The target is a Peptoniphilaceae ribbon-helix-helix domain protein, the antitoxin component of a toxin-antitoxin system.

Target sequence: MDKEKTIDIIAKDMSISKEDAQRMYENIGSFSDILKKAVVGYFNGERKNYSYKGVSIKDIMEKENASYLNAIFSMDLLMKNPEILQFYDKFTFKKDRVIGKND

Starting antibody Fv, with heavy and light chains each numbered sequentially: VH: EVQLVESGGGLVQPGGSLRLSCAASGFTLSSAFIHWVRQAPGKGLEWVASINSNLGVISYADSVKGRFTISADTSKNTAYLQMNSLRAEDTAVYYCARFSVERSSGPNPFILRGFDYWGQGTLVTVSS VL: DIQMTQSPSSLSASVGDRVTITCRASQSIYNFLAWYQQKPGKAPKLLIYSASTLQSGVPSRFSGSRSGTDFTLTISSLQPEDFATYYCQQLYQLPRTFGQGTKVEIK

Structure prediction before any mutation:
């Protein structure tokens, strides 16, 4: 995917300036391997529901009313800041879910 | 009123052990992220460790991994820092602090406020 | 780890002066930056979070700004109670890292 086209898509999806979208694009390099796969998959039309410590991308989409792409960036922030986990009730969401490995 | 009170500092020889306490009042400690942050005399601030006991989430700085253990006793609303194999470079005032995060709207749905409440600190001196 | 480079390490100023302290992050941290004030023998006190948002109870003479990875704390008119050491801190990731501090002294 072309760098400039990716930045434009980020800016449009998140309703932010192109300057801020460029900074978000630059931070993809710091993502975990799982989130890098999620970004590549997104641009290939995939929407895999990756998880980290019991919190999935779809959990973030629902709780934060966020797009899939926005939820990827939010999950990166969560992976870097465990304090964000306090906003997710793992026990309620785990009742009806197959739990993935997130080591 | 939110308060954090550290205790347990003192003089200890290299290789020794010490346990610090952080007593919380005005909020439920087990639902919060409690951190230890230290400051060597005349120096800046260094993050040490964090815990949220309800979530079972613990993190350590690389400089203390394997030597320090953070824990909490929910019945006493108190966090602890067990410090083993102490070194001269561990000499510092040790603060406990609460890290606050809020929800917001927009593309970044989280506001990381940082350390909005601190205790008074307790001095640990590691000297032969 | 994200390094926070703070400057100057110290400065001398008079009451009423405009004071500017800068902090540079070694990588993008967006607006995830806090400023703290610390007086001798006391714990740090949170002044600013999100680079520019004042913590409740902090006087309006304090302000923060961001340009890329450069962050600025400004005191528009220095007061006697503002002589202290100031620290920036990145809030983007663990480990939490601080600038080395800026001591503001009376001239």
């Amino acid at each position: 995917m072309d760098k400039e086209k990716t930045i434009d898509i980020i800016a449009k999806d998140m309703s932010i300036s192109k300057e801020d979208a460029q900074r978000m694009y630059e931070n993809i390099g710091s993502f975990s391997d799982i989130l890098k796969k999620a970004v590549v998959g997104y641009f290939n039309g995939e929407r895999k529901n990756y998880s980290y410590k019991g919190v999935s991308i779809k959990d973030i989409m629902e709780k934060e009313n966020a797009s899939y792409l926005n939820a990827i960036f939010s999950m990166d922030l969560l992976m870097k800041n465990p304090e964000i986990l306090q906003f997710y009730d793992k026990f309620t969401f785990k009742k009806d879910r197959v739990i993935g490995k997130n080591d | 009123e939110v308060q954090l009170v550290e205790s347990g500092g003192g003089l200890v020889q290299p290789g020794g052990s010490l346990r610090l306490s952080c007593a919380a009042s005005g909020f439920t400690l087990s639902s919060a992220f409690i951190h230890w942050v230290r400051q060597a005399p005349g120096k800046g601030l260094e993050w040490v460790a964090s815990i949220n006991s309800n979530l079972g989430v613990i993190s350590y700085a690389d400089s203390v991994k394997g030597r320090f253990t953070i824990s909490a006793d929910t019945s006493k609303n108190t966090a602890y820092l067990q410090m083993n194999s102490l070194r001269a470079e561990d000499t510092a005032v040790y603060y406990c602090a609460r890290f606050s995060v809020e929800r917001s709207s927009g593309p970044n749905p989280f506001i990381l406020r940082g350390f909005d409440y601190w205790g008074q600190g307790t001095l640990v001196t590691v000297s032969s | 780890d994200i390094q926070m480079t703070q400057s100057p390490s110290s400065l001398s100023a008079s009451v009423g002066d405009r004071v500017t302290i800068t902090c540079r992050a070694s990588q993008s941290i967006y607006n995830f930056l806090a400023w703290y004030q610390q007086k001798p023998g006391k714990a740090p006190k949170l002044l600013i979070y999100s680079a520019s948002t004042l913590q409740s109870g902090v006087p309006s003479r304090f302000s923060g700004s961001r340009s890329g990875t450069d962050f600025t704390l400004t005191i528009s008119s220095l007061q006697p109670e503002d002589f202290a050491t100031y620290y920036c801190q990145q809030l983007y990731q663990l480990p939490r890292t601080f600038g080395q501090g800026t001591k503001v002294e009376i001239k």

All structures and mutation effects described here come from computational prediction, not from measurement.

Candidate 1 mutates light Ser28 to Thr, Phe32 to Ile and Gln93 to Phe, and predicted affinity falls. Light Phe93 adds contact with target Ser30, but light Ile32 only grazes target Leu77, where the original ring packed. Light Leu94 also loses its backbone hydrogen bond to target Lys80. Either loss could contribute, and the starting design remains the incumbent, the best so far.

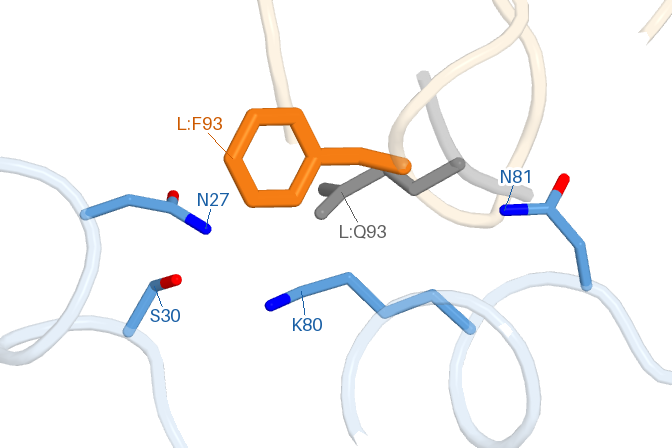
Light Gln93 to Phe near target Ser30 and Lys80, with the old side chain gray, the new one orange and target residues blue. In every panel, a dashed line is a polar contact in that particular model; only those that persist from model to model count as bonds in the text.

Candidate 2, heavy Phe33 to Tyr with heavy Phe110 to Asn, is predicted to boost binding. In CDR-H3, Asn110 trades packing against target Leu77, Phe87 and Tyr88 for a hydrogen bond to target Glu64, while heavy Tyr33 stays against target Glu83. New heavy-chain contacts with target Arg97, Ile99 and Gly100 may offset the lost packing. Neither mutation can be credited alone, and both enter the incumbent.

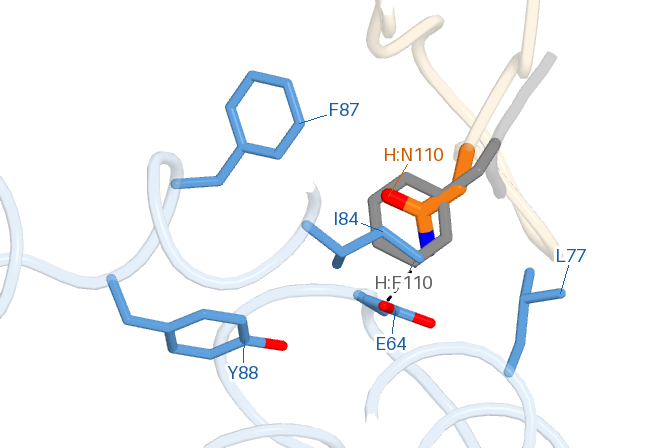
Heavy Phe110 to Asn among target Glu64, Leu77, Ile84, Phe87 and Tyr88.

Candidate 3 changes heavy Asn110 to Tyr, and predicted affinity falls sharply. The tyrosine hydrogen-bonds to target Glu64 and Tyr88 and lies against target Leu77, Ile84 and Phe87, so its own contacts do not explain the drop. The cost may lie in CDR-H2, where heavy Ser53 and Leu55 lose contact with target Arg97 and Phe91, respectively.

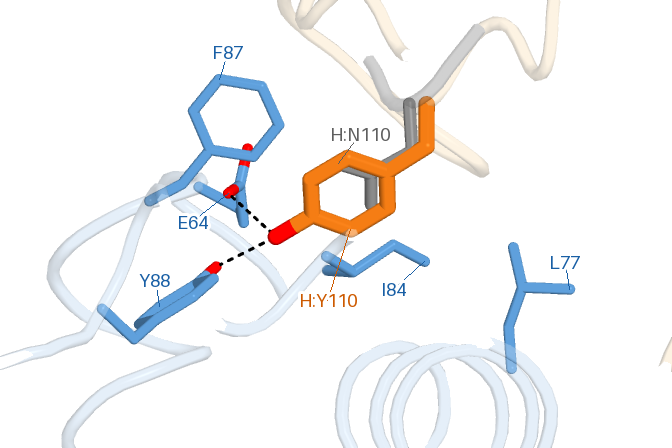
Heavy Asn110 to Tyr beside target Glu64, Leu77, Ile84, Phe87 and Tyr88.

Candidate 4 combines light Ser28 to Gln, Gln93 to Trp and Leu94 to Trp. Predicted affinity is far lower. In the incumbent, light Ser28 makes a backbone hydrogen bond to target Asn27, and light Gln93 rests on target Lys80. Adjacent tryptophans may crowd CDR-L3, but the modelled complex is too uncertain to assign new contacts.

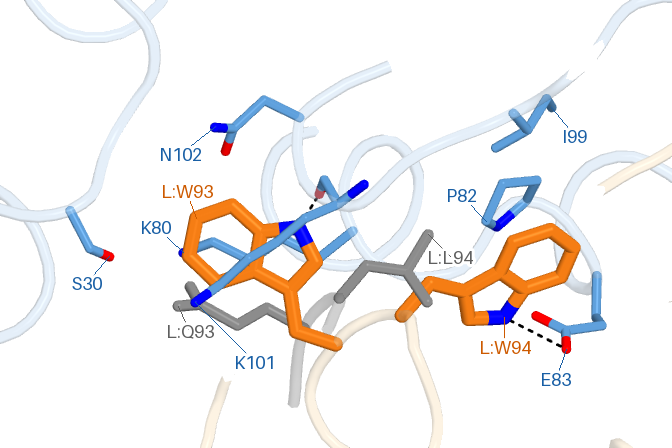
Light Gln93 to Trp and Leu94 to Trp, shown with target Ser30, Lys80, Pro82 and Glu83.

Candidate 5 carries heavy Tyr33 to Phe, Leu55 to Phe and Asn110 to Tyr, which together are predicted to diminish binding. Heavy Phe33 regains target Pro82, heavy Phe55 adds target Gln86, and heavy Tyr110 again covers the hydrophobic patch around target Ile84. The heavy chain, however, gives up contacts with target Ile99 and Gly100, which may outweigh the added packing.

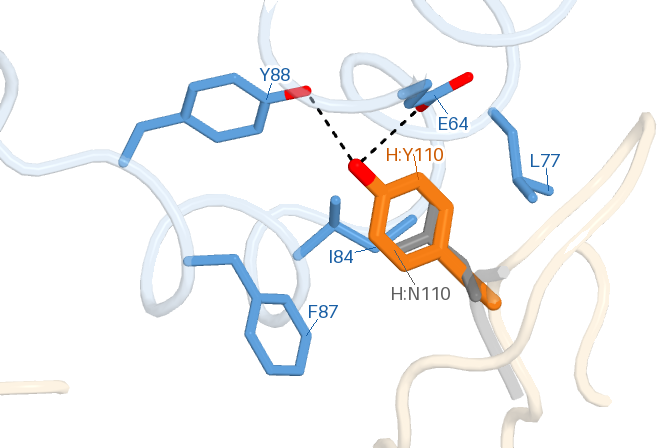
Heavy Asn110 to Tyr, with target Glu64, Leu77, Ile84, Phe87 and Tyr88 drawn.

In candidate 6, heavy Asn108 to Leu is the only mutation, and predicted affinity rises. The asparagine merely brushed target Asn70, whereas the leucine settles against target Met24, Phe73 and Ser74. Neighbouring heavy Pro107 also picks up target Met14 and Ile16. A nonpolar side chain probably suits this largely hydrophobic surface better than an amide. Leu108 joins heavy Tyr33 and Asn110 in the incumbent.

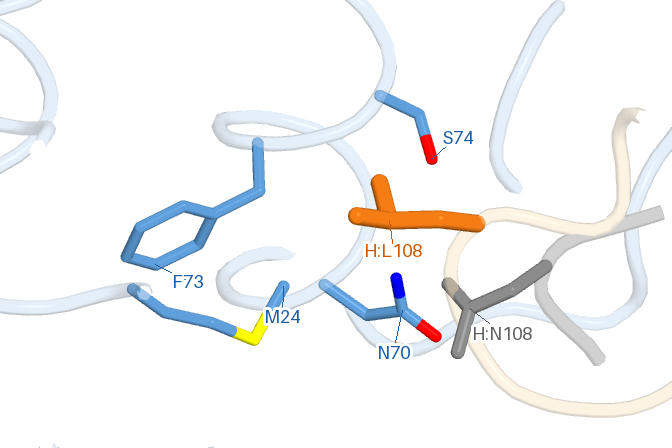
Heavy Asn108 to Leu near target Met24, Asn70, Phe73 and Ser74.

Candidate 7, light Tyr92 to Thr, is predicted to diminish binding greatly. This CDR-L3 tyrosine hydrogen-bonds to target Asp76 and Lys80 and leans on target Leu77 and Lys80. Threonine retains only the backbone hydrogen bond to target Asn81. Although it also has a hydroxyl, it appears too short to reach the same partners.

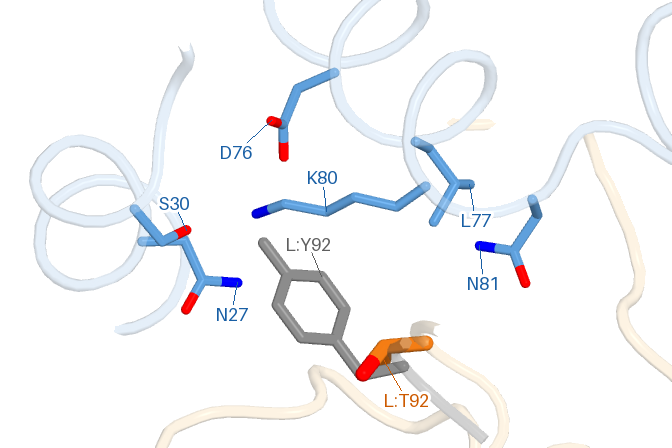
Light Tyr92 to Thr beside target Asp76, Leu77, Lys80 and Asn81.

Candidate 8 mutates heavy Pro107 to Gly, and predicted affinity is much lower. Glycine loses the proline's packing against target Met14 and Ile16, and heavy Leu108 comes away from target Phe73 and Ser74. The proline plausibly supplies both a nonpolar surface and the backbone stiffness that positions its neighbour.

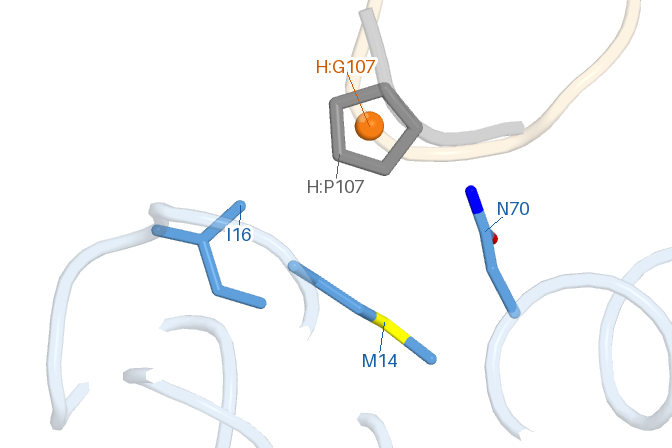
Heavy Pro107 to Gly near target Met14, Ile16 and Asn70.

Candidate 9 brings together heavy Leu112 to Glu, light Ser28 to Pro and light Tyr92 to Ala. Predicted affinity falls steeply. Beforehand, heavy Leu112 lies against target Asn81 and light Ser28 against target Arg23; afterwards, the antibody cannot be placed reliably. Removing the light Tyr92 ring is a likely contributor, given candidate 7, though the new charge and the proline may also matter.

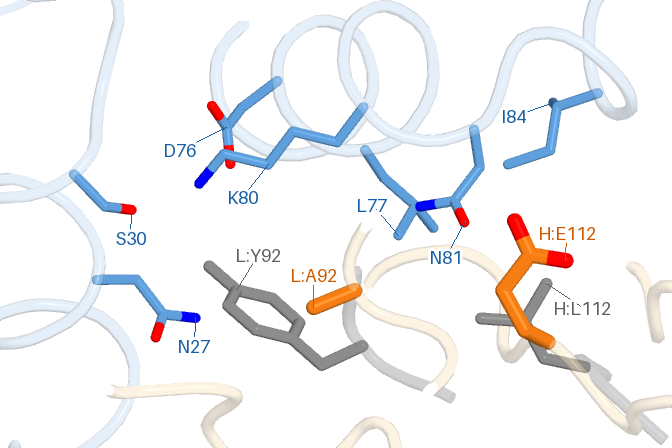
Light Tyr92 to Ala and heavy Leu112 to Glu, with target Asp76, Leu77, Lys80, Asn81 and Ile84.

Candidate 10 changes heavy Ser30 to Ala, Tyr33 to Phe and Asn110 to Tyr, and predicted affinity is higher. Heavy Asn110 packed only against target Ile84, while Tyr110 also reaches target Ser74, Leu77 and Phe87 and hydrogen-bonds to target Tyr88. Heavy Phe33 gives up hydrogen bonds to target Glu83 and Gln86 but gains target Pro82. Heavy position 30 has no consistent contact in either form.

Tyr110 also appeared in candidates 3 and 5, so its value seems to depend on context, perhaps on nearby heavy Leu108, though no comparison isolates this. All three mutations pass into the incumbent.

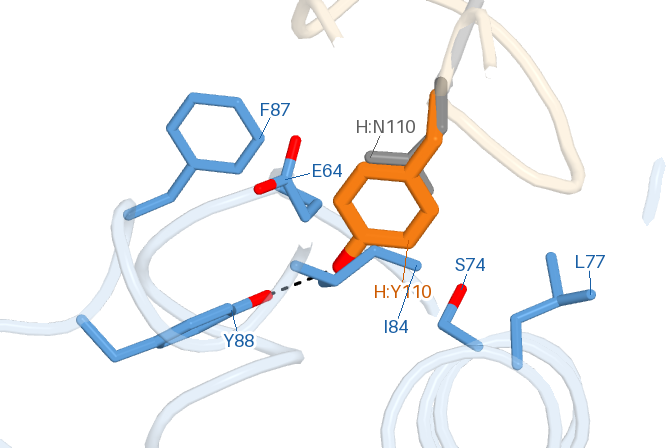
Heavy Asn110 to Tyr among target Ser74, Leu77, Ile84, Phe87 and Tyr88.

Candidate 11 pairs light Tyr92 to Leu with light Arg96 to Lys, and predicted affinity is lower. Lysine preserves the arginine's hydrogen bond to target Asn81 and salt bridge with target Glu83. Leucine keeps only the backbone hydrogen bond to target Asn81, making the missing tyrosine contacts the likelier cause.

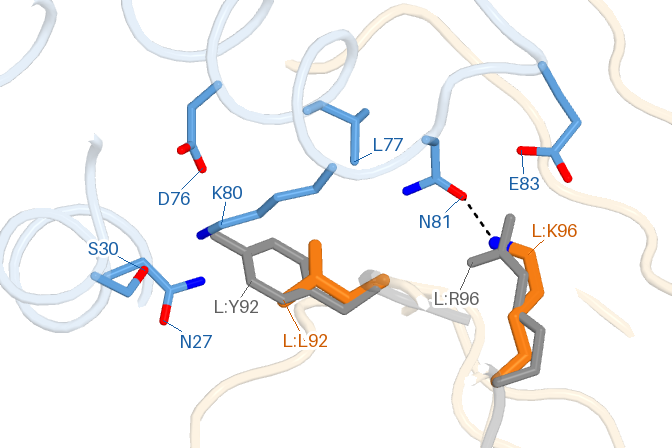
Light Tyr92 to Leu and Arg96 to Lys near target Asp76, Lys80, Asn81 and Glu83.

Candidate 12, light Arg96 to Thr, leaves predicted affinity essentially unchanged. The hydrogen bond to target Asn81 and the salt bridge with target Glu83 both disappear. They may barely repay the cost of stripping water from the arginine, or new heavy-chain packing against target Ser74, Gln86 and Asp89 may compensate. The incumbent keeps light Arg96.

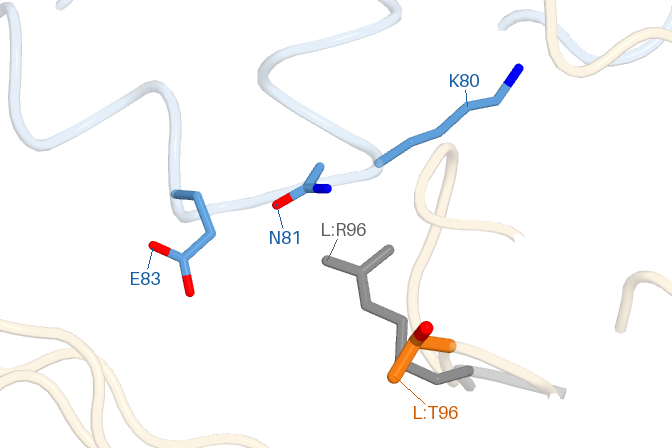
Light Arg96 to Thr beside target Lys80, Asn81 and Glu83.

Candidate 13 mutates heavy Tyr110 to Gly, and predicted affinity falls by a wide margin. Glycine only skims target Leu77 and Phe87, and the hydrogen bond to target Tyr88 is gone. Removing the side chain probably leaves the hydrophobic patch uncovered and loosens CDR-H3, where heavy Pro107 also loses target Met14.

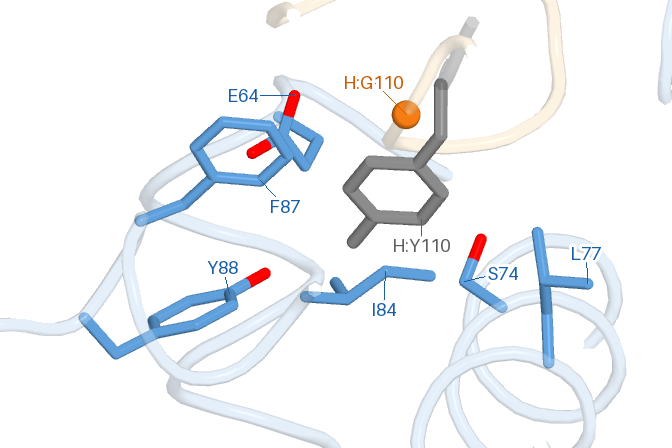
Heavy Tyr110 to Gly, with target Ser74, Leu77, Ile84, Phe87 and Tyr88.

In candidate 14, heavy Glu102 to Thr accompanies heavy Gly106 to Thr, and predicted affinity holds about level. Heavy position 102 has only marginal contact with target Phe87 either way, and heavy position 106 loses a faint contact with target Asn70. Both seem peripheral to the interface, and neither mutation is kept.

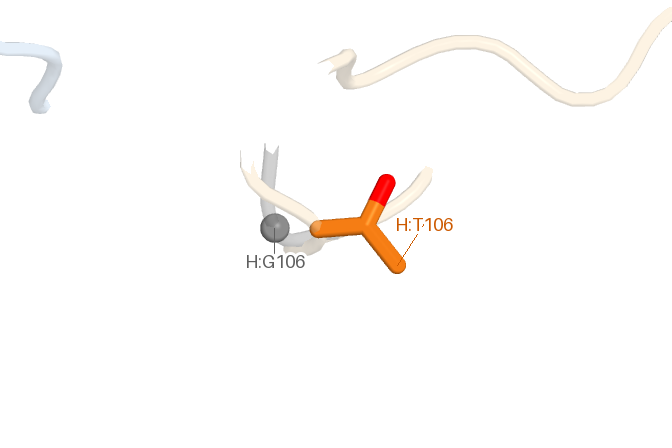
Heavy Gly106 to Thr, with no target residue near enough to draw.

Candidate 15 combines heavy Phe99 to Arg, heavy Glu102 to Asn and light Phe32 to Glu. The set is predicted to diminish binding substantially. Heavy Arg99 keeps the packing against target Glu83 and adds a salt bridge to it, along with a hydrogen bond to target Asn81. However, both light position 32 and heavy Tyr110 lose target Leu77. A carboxylate is plausibly a poor partner for that leucine, although the mutations' effects cannot be separated.

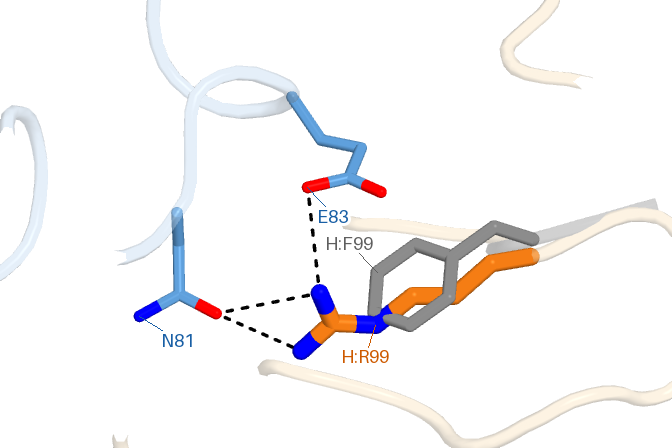
Heavy Phe99 to Arg near target Asn81 and Glu83.

The best design overall is candidate 10, with a confidently modelled interface and far higher predicted affinity than the start. Its net mutations are heavy Ser30 to Ala, Asn108 to Leu and Phe110 to Tyr, since heavy position 33 has returned to Phe.

Final sequence: VH: EVQLVESGGGLVQPGGSLRLSCAASGFTLASAFIHWVRQAPGKGLEWVASINSNLGVISYADSVKGRFTISADTSKNTAYLQMNSLRAEDTAVYYCARFSVERSSGPLPYILRGFDYWGQGTLVTVSS VL: DIQMTQSPSSLSASVGDRVTITCRASQSIYNFLAWYQQKPGKAPKLLIYSASTLQSGVPSRFSGSRSGTDFTLTISSLQPEDFATYYCQQLYQLPRTFGQGTKVEIK

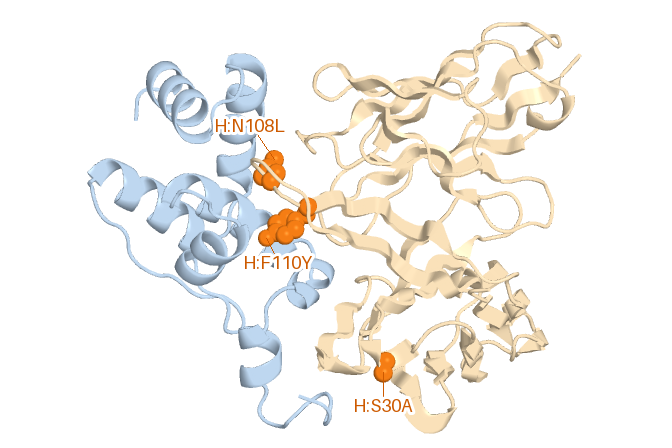
The final complex, with the target pale blue, the binder pale orange and side chains that differ from the start as orange spheres.

Against this target, the predictions favor a binder that covers hydrophobic, mostly helical surface with nonpolar and aromatic side chains. The clearest cases are a rigid proline at heavy 107 against target Met14 and Ile16, a leucine at heavy 108 against target Met24, and a tyrosine at light 92 that rests on target Leu77 while hydrogen-bonding to target Asp76 and Lys80. At heavy 110, tyrosine is favored alongside heavy Ala30, Phe33 and Leu108, but asparagine fares better in an earlier background, so this position is best judged in combination.

The predictions disfavor glycine at heavy 107 or 110 and smaller side chains at light 92. Less certainly, because the evidence comes from combined mutations, they argue against replacing light Phe32 or putting bulky aromatics at light 93 and 94. Light 96 and heavy 102 and 106 tolerate threonine, and salt bridges to target Glu83 appear to matter less than preserving the packing around target Leu77.